# An antibody Fv against a ChrR-like cupin

The surface covered by this Fv was a patch of short strands and adjoining loops on the ChrR-like cupin domain-containing protein of a Deltaproteobacteria bacterium. The strands were rich in serine and glycine, with acidic and aromatic side chains scattered across them and the loops.

Target: MIPYKRYGEKTNDLSWLPISKDNDCKYEVYLIKFDPGSSSNFHRHNGNEEFYVIDGELIDDDGKIFKTGDYVKFGKGSEHSSYSKIGCKLLVILYGGTNEILE

Starting Fv: VH: QVQLVQSGAEVKKPGSSVKVSCKASGYNFTNSMISWVRQAPGQGLEWMGRISIITGSTNYAQKFQGRVTITADKSTSTAYMELSSLRSEDTAVYYCARDSLDPSDPDYGVYWGQGTTVTVSS VL: QSVLTQPPSASGTPGQRVTISCSGSSSRIFLIGVNWYQQLPGTAPKLLIYDNNKRARGVPDRFSGSKSGTSASLAISGLQSEDEADYYCAALYFNRNVEVFGGGIKLTVL

Structure prediction before any mutation:
Amino acid sequence: MIPYKRYGEKTNDLSWLPISKDNDCKYEVYLIKFDPGSSSNFHRHNGNEEFYVIDGELIDDDGKIFKTGDYVKFGKGSEHSSYSKIGCKLLVILYGGTNEILE
Amino acid sequence: QVQLVQSGAEVKKPGSSVKVSCKASGYNFTNSMISWVRQAPGQGLEWMGRISIITGSTNYAQKFQGRVTITADKSTSTAYMELSSLRSEDTAVYYCARDSLDPSDPDYGVYWGQGTTVTVSS
Amino acid sequence: QSVLTQPPSASGTPGQRVTISCSGSSSRIFLIGVNWYQQLPGTAPKLLIYDNNKRARGVPDRFSGSKSGTSASLAISGLQSEDEADYYCAALYFNRNVEVFGGGIKLTVL
């Protein structure tokens, strides 16, 4: 796992492992690890995002809590950020576009 | 039971640094976060930053970014907060506070140290 | 501008129910939850309520918390003279991953 800087800024509490990418199909799969007390940037999905919670817990900024074993989908045009008090690890699948940092 | 024992009061000159210690006992130190909060005389509580003990990851309030460093030593169960470039406005009581990462912990929640008075004067 | 706003003071008489408020600058400030701390004169703060409405270990059930939209409340029923203290709300400022405190409210028991 390497430091995550997908949106141009380094993080010290997020790390990721790229798994698969296809620029022609606009498809990407990666693992991402949230350290305890870390959050993702507020961002917009320019395509579809799906993820599986491998371990830990994640709360979305709409108040939903995702736990180990949950499978989650966010459609094109949604905007959010996420927080993990205890830490978590996700398998993320992006297709039809990449995320855009909003703040 | 959860205890956080902080180092003693300090008197500092402007421009110097202070390093306050916070020794934890009675719980799993590694499976926790330590926050630092200060309180100027007659004022409210002001959050400074936090460290996750497992990973060493830190988050700092923007006001203190570049002046505060929070560290931990797992072998001694001790967290530290160092504040540099001290000014008279930094005169305050400095608290450490522990938050458990295990929701099933009977001591889940935030426990506070006794506070360390830091006085900054010429 | 404070992210969390509390009135500077409140009062009540023994046996009454008193409600202490905390207003957030947006609904996002309370998404992770709100904590309530009691600070008796000359002492460190003590956690009363975490995650909006869960009492910390050893806190009597006459203390209760609630949250609605941009507002959070701490209620104290059966008010006692030892409840005279400063009370702070706190929340994680979600998109900056920092904790913020309200300005505190001094509760006087008459």

All structures and effects described here were computed, not measured in an experiment. Binder residues are marked VH or VL, and numbering runs sequentially along each chain instead of following an antibody scheme. Each variant was made from, and compared with, the parent sequence, meaning the best design up to that point.

## CDR-H3 and CDR-L1

VH Y108W, in CDR-H3, was predicted to bind about as well as the starting sequence and was not kept. Neither Fv could be placed reliably on the target, so there were no contacts from which to judge the exchange of a phenol for the larger indole.

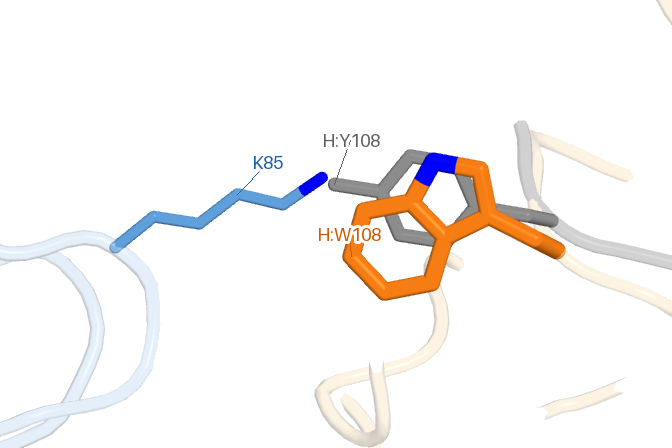
VH Y108W is shown with the old side chain in gray, the new one in orange and target K85 in blue. These views use one predicted model apiece and draw its polar contacts as dashes; the text counts only contacts that most of the models share.

With VH P103Y, in the same loop, the Fv was predicted to bind better. The complex now had a defined arrangement, in which the tyrosine hydrogen-bonded to target E57 and rested against both E57 and I86. A ring tipped with a hydroxyl suits an acid next to a hydrophobic residue, although releasing the backbone from proline may also have helped. This variant became the parent sequence.

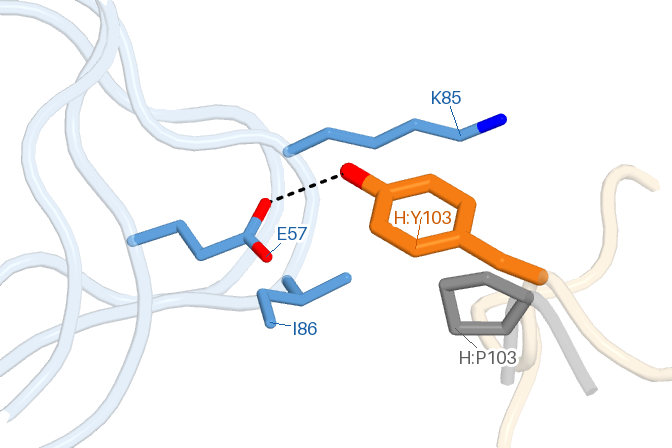
VH P103Y is shown with target E57, K85 and I86.

The CDR-L1 variant VL R28W was predicted to bind far more weakly, and the arginine stayed. It had lain against target F42 and formed a salt bridge with target D61, whereas the tryptophan variant had no dependable binding orientation. An indole could in principle pack on a phenylalanine, but it offers neither the charge nor the flexibility of arginine.

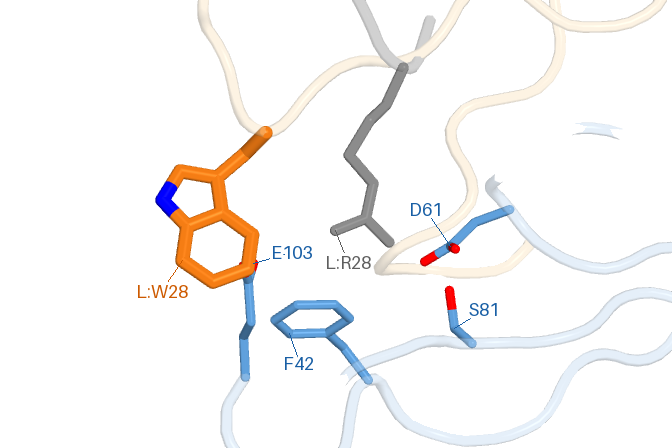
VL R28W, laid onto the earlier design's pose, is shown with target F42, D61, S81 and E103.

## The VL loops and the serine-rich strands

Combining VL F94H and VL N97Y in CDR-L3 left predicted binding essentially unchanged. The phenylalanine had covered target D61, S81, S82 and Y83, while histidine made no lasting contact. At VL 97, a hydrogen bond to the backbone of target G37 gave way to bonds with D13 and the S39 backbone, plus packing on D13 and S38. VH M33 also shifted from target K85 to P36. Gains and losses may have cancelled, and neither mutation was retained.

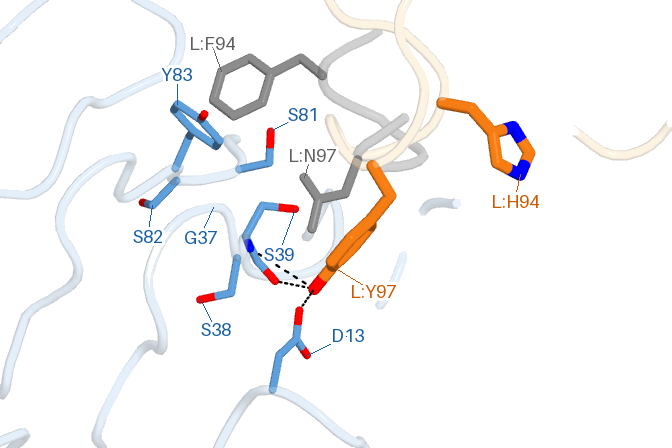
VL F94H and VL N97Y are shown with target D13, G37 to S39 and S81 to Y83.

The variant carrying VL F30G in CDR-L1 and VL F94V in CDR-L3 was predicted to bind more tightly. Neither residue at VL 30 engaged the target consistently, and valine reached target D61, S81, S82 and Y83 just as phenylalanine had. VL I32 left target Y83 and replaced VL L31 against D61. Farther away, VH S52 gained a hydrogen bond to the backbone of target P36, and the VH S100 backbone gained one to target K85. Shedding bulk may have let the whole Fv seat better, but the two mutations could not be credited separately. Both were carried forward.

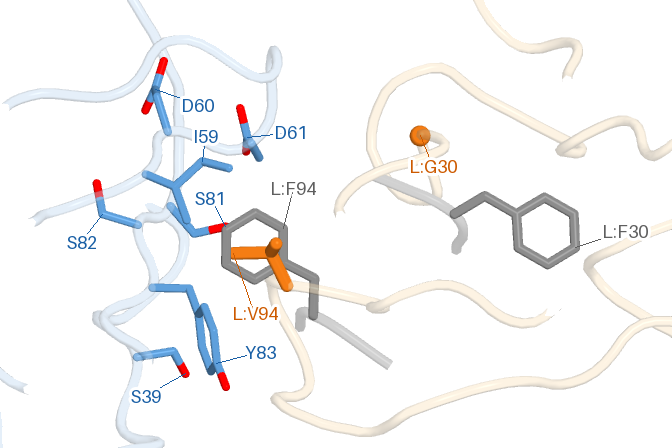
VL F30G and VL F94V are shown with target S39, I59 to D61 and S81 to Y83.

## CDR-H2 and the rim of the interface

VH R50Y, in CDR-H2, was predicted to bind worse and was dropped. Arginine had only grazed target G37 and Y83, whereas tyrosine packed against G37 and hydrogen-bonded to its backbone and to target D13. However, the bonds from VH S52 to target P36 and from VH S100 to target K85 disappeared. The rigid ring probably made its own contacts at the expense of the surrounding fit.

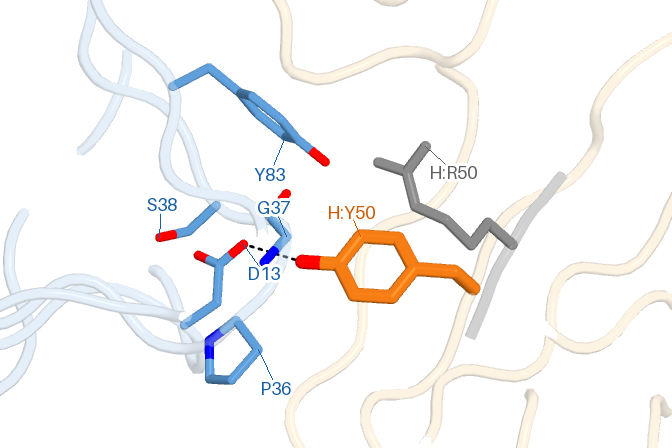
VH R50Y is shown with target D13, P36, G37, S38 and Y83.

When VH S57A in CDR-H2 was paired with VL N97F, the Fv was predicted to bind much worse. The serine had hydrogen-bonded to the backbone of target N12, and the asparagine to that of G37 while lying against S39 and Y83. Neither new side chain could form such bonds, which may explain why no convincing complex emerged. The share due to each mutation was unclear, and both were discarded.

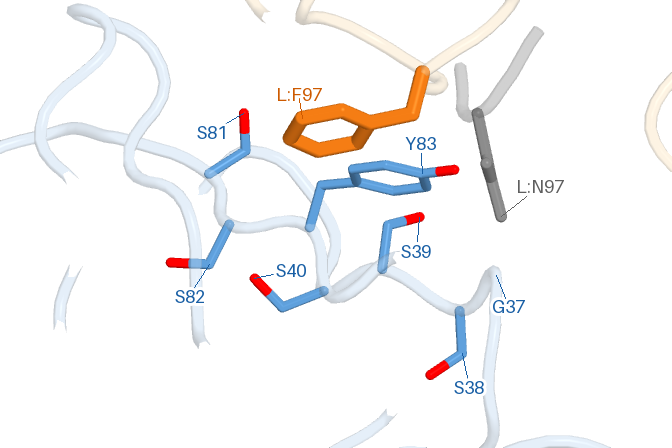
VL N97F is shown with target G37 to S40 and S81 to Y83.

Predicted binding hardly changed with VL S27Y in CDR-L1, so the parent sequence stood. Serine had just brushed target D61, and tyrosine found no regular partner, as might be expected at the edge of a site. Elsewhere, VH Y103 gained packing on target E57, while the hydrogen bonds from VH S52 and VH S100 were lost.

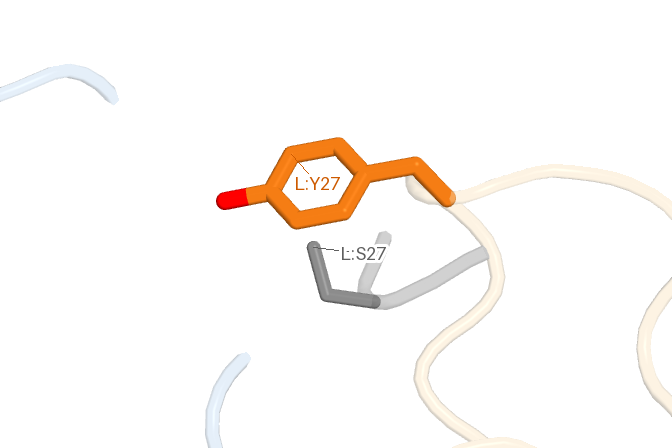
VL S27Y is shown with no target residue close enough to be drawn.

VH S57Y together with the CDR-H3 mutation VH L101I gave an Fv predicted to bind more weakly. The tyrosine traded the bond to the target N12 backbone for one to R6 and packing on N12 and D13. Leucine had spanned target P36 and K85, but isoleucine reached only P36, and the VH S100 bond to K85 also went. A looser hold on that lysine was a plausible cause, though neither mutation was tested alone. Neither was kept.

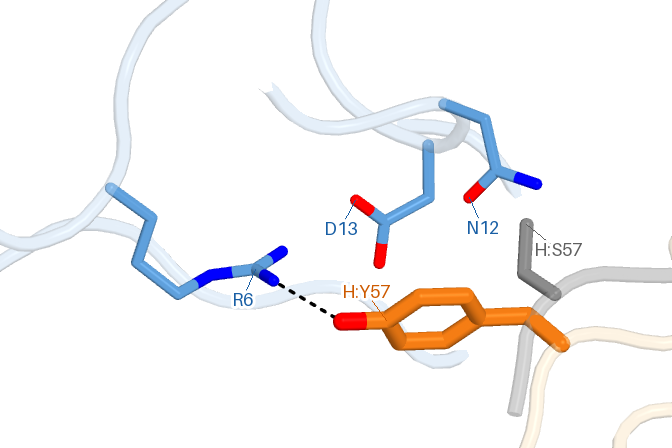
VH S57Y is shown with target R6, N12 and D13.

## The contacts of CDR-L3 and CDR-H3

VL N95S, in CDR-L3, was predicted to bind far more tightly. Serine preserved the packing that asparagine had made on target F42, and its backbone now hydrogen-bonded to target S81. VL I32 took over from VL V94 and VL N97 against target Y83, and VL R28 came away from F42. Because the new bond used the main chain, the shorter side chain probably helped by letting the loop settle against the strand. The mutation joined the parent sequence.

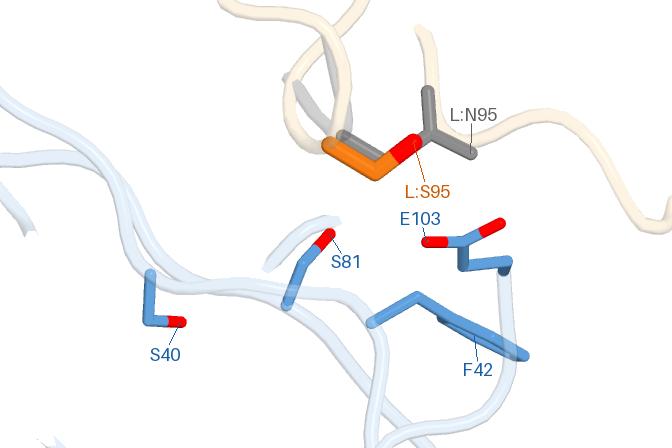
VL N95S is shown with target S40, F42, S81 and E103.

Next door, VL V94I was predicted to bind worse, and valine was retained. Isoleucine kept the backbone hydrogen bond to target S39 and the packing on D61, S81 and S82. It also reached target Y83, which VL I32 lost, while VL R28 regained target F42 and VL S95 bonded to target E103. These contacts did not readily explain the decline, although the extra carbon may have crowded a snug site.

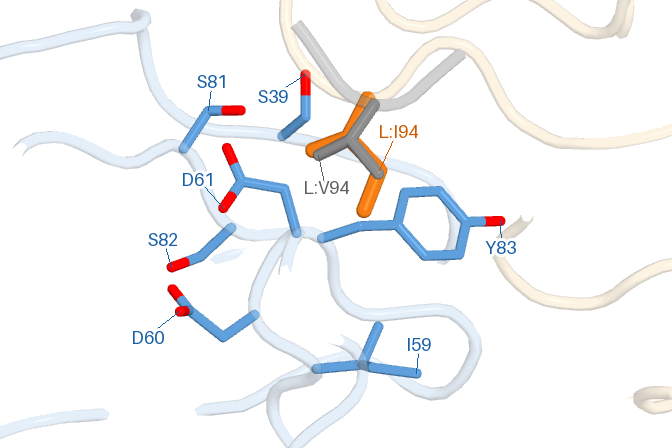
VL V94I is shown with target S39, I59 to D61 and S81 to Y83.

In CDR-H3, VH Y103K was predicted to bind neither better nor worse. Lysine replaced the tyrosine's hydrogen bond to target E57 with a salt bridge and gave up the packing on target I86. The charge pair apparently made up for the lost ring, suggesting that a partner for E57 was the useful feature the two shared. Tyrosine remained in the parent sequence.

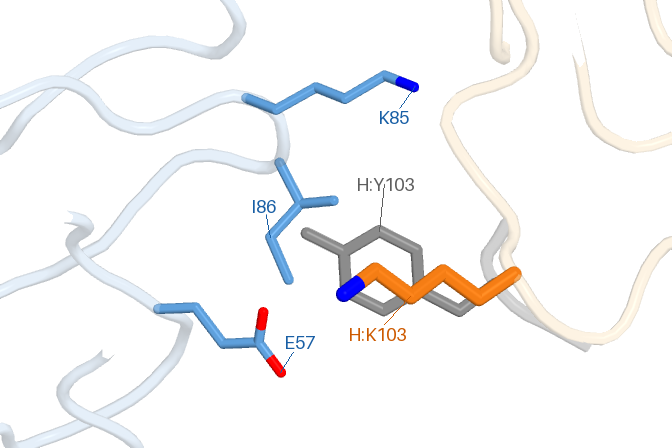
VH Y103K is shown with target E57, K85 and I86.

With VL V94E, the Fv was predicted to bind much more weakly, and the mutation was set aside. Valine had sat against target D61, S81 and S82, but the glutamate variant could not be positioned with any certainty. A carboxylate there would have had to shed water beside another acid, a likely reason for so large a loss.

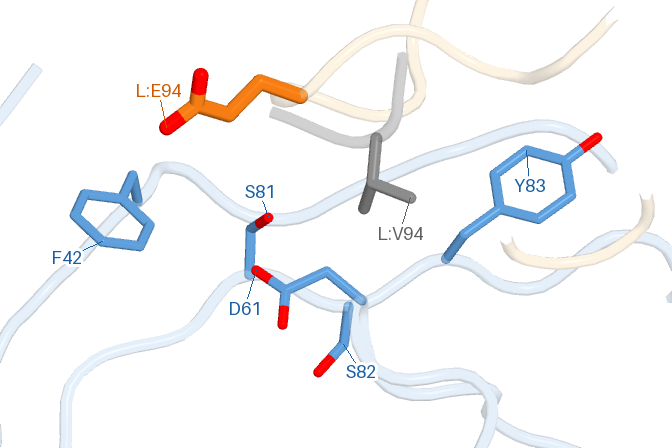
VL V94E, laid onto the earlier design's pose, is shown with target F42, D61 and S81 to Y83.

## Around target P36 and D61

The pairing of VH S57I and VL G30L was predicted to bind far worse. In this parent sequence VH S57 only skimmed target D13, and isoleucine added packing on N12, D13 and D35. The glycine had been in marginal contact with target D61, while leucine held no contact. Hydrogen bonds from VH S52 to target P36 and from VL S95 to target S81 were lost, although VL S95 gained one to E103. Bulk at either position may have shifted the Fv, and both mutations were left behind.

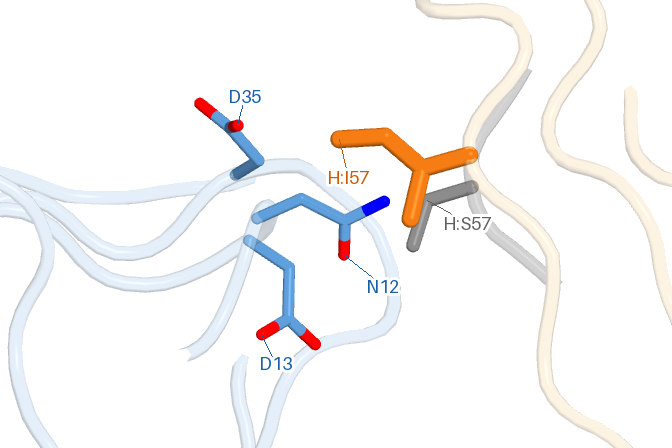
VH S57I is shown with target N12, D13 and D35.

A variant with VH S52T in CDR-H2 and VH L101D in CDR-H3 was predicted to bind more weakly and was not taken forward. Threonine touched target P36 without making serine's bond to its backbone. Aspartate lost leucine's packing on target P36 and K85, and scarcely reached K85 despite the opposite charge. VH Y103 also let go of target E57 and I86. Either mutation could have contributed.

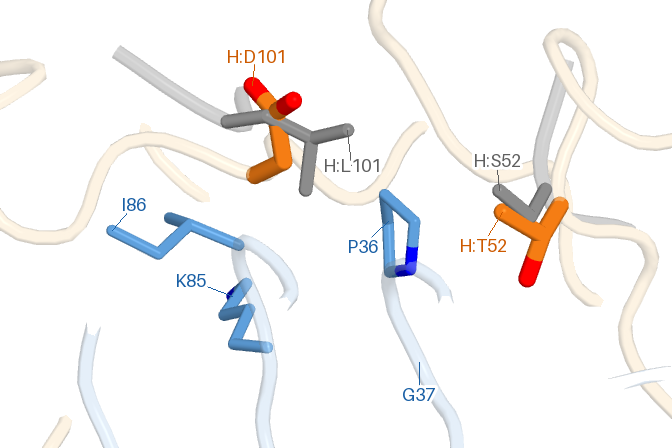
VH S52T and VH L101D are shown with target P36, G37, K85 and I86.

On its own, VH S52L was predicted to bind much worse, so serine stayed. Leucine leaned on target P36 but had no hydroxyl to bond to the backbone, and nearby VH T55 lost its packing on target D35. Taken with the threonine variant, this suggested that a small, precisely placed hydroxyl was worth more here than hydrophobic contact.

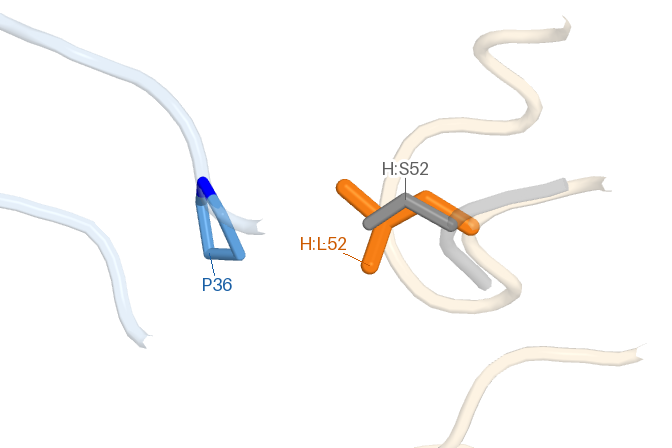
VH S52L is shown with target P36.

VH L101P gave an Fv predicted to bind far more weakly and was discarded. Proline kept the contact with target P36 but not with K85, and the hydrogen bonds from VH S52 and VH S100 vanished. All three replacements for this leucine thus lost packing on the lysine, and proline may also have distorted the CDR-H3 backbone.

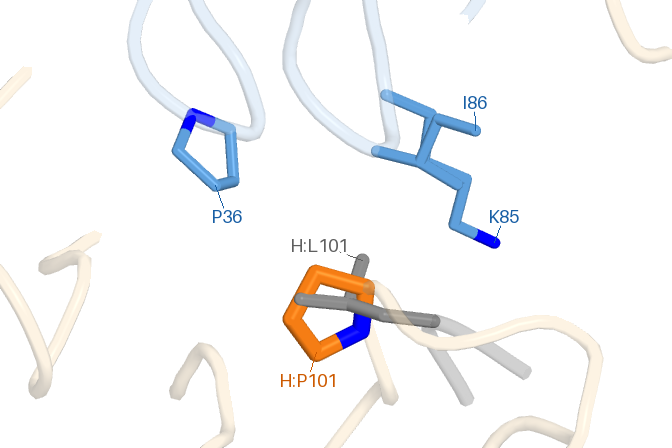
VH L101P is shown with target P36, K85 and I86.

The CDR-L1 variant VL I29P was predicted to bind about as tightly as the parent sequence and was not adopted. Isoleucine had made no persistent contact, and proline came only just within reach of target D61. VL R28 recovered its packing on target F42 and its salt bridge with D61, and VL S95 bonded to target E103. Why these gains brought no benefit was not evident from the contacts.

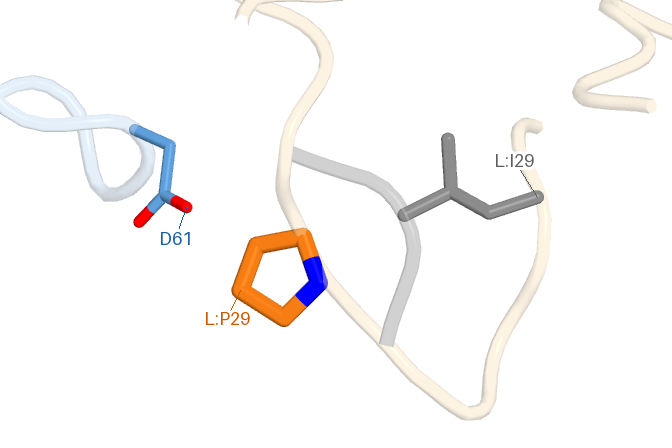
VL I29P is shown with target D61, with the old binder laid onto the new pose.

## The interface as a whole

The best design carried VH P103Y with VL F30G, F94V and N95S. It was predicted to bind far better than the starting Fv, although confidence in its modelled interface was only moderate.

Final Fv: VH: QVQLVQSGAEVKKPGSSVKVSCKASGYNFTNSMISWVRQAPGQGLEWMGRISIITGSTNYAQKFQGRVTITADKSTSTAYMELSSLRSEDTAVYYCARDSLDYSDPDYGVYWGQGTTVTVSS VL: QSVLTQPPSASGTPGQRVTISCSGSSSRIGLIGVNWYQQLPGTAPKLLIYDNNKRARGVPDRFSGSKSGTSASLAISGLQSEDEADYYCAALYVSRNVEVFGGGIKLTVL

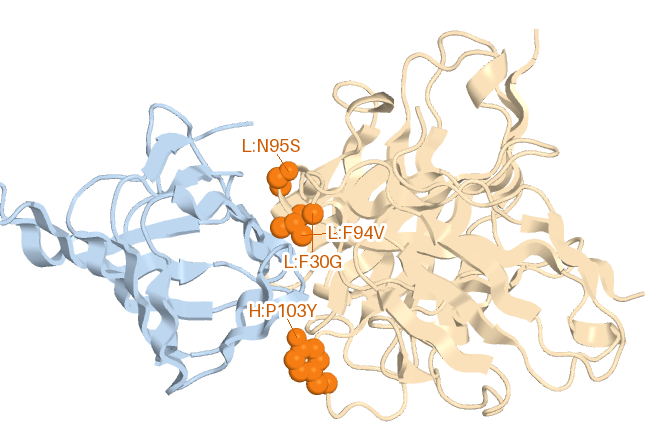
The whole final complex is shown with the target in pale blue, the binder in pale orange and the side chains that differ from the start as orange spheres.

On the VH side, the predictions favored surrounding target K85, with a salt bridge from VH D99, hydrogen bonds from VH Y108 and the VH S100 backbone, and packing from VH M33 and VH L101. They also favored a partner for target E57 at VH 103, either tyrosine or lysine. In CDR-H2, serine at VH 52 and arginine at VH 50 suited the backbone of target P36 and G37.

On the VL side, they favored compact residues against the strands: valine at VL 94, which arrived with glycine at VL 30, and serine at VL 95. VL N97 bonded to the target backbone, VL I32 and VL L92 covered target Y83, and arginine was much preferred to tryptophan at VL 28, even though its contacts came and went.

The predictions argued against an acid or isoleucine at VL 94, tyrosine at VH 50, hydrophobic bulk at VH 52 and proline at VH 101. Larger side chains often added local contacts without improving predicted binding, especially when hydrogen bonds involving the backbone were lost elsewhere.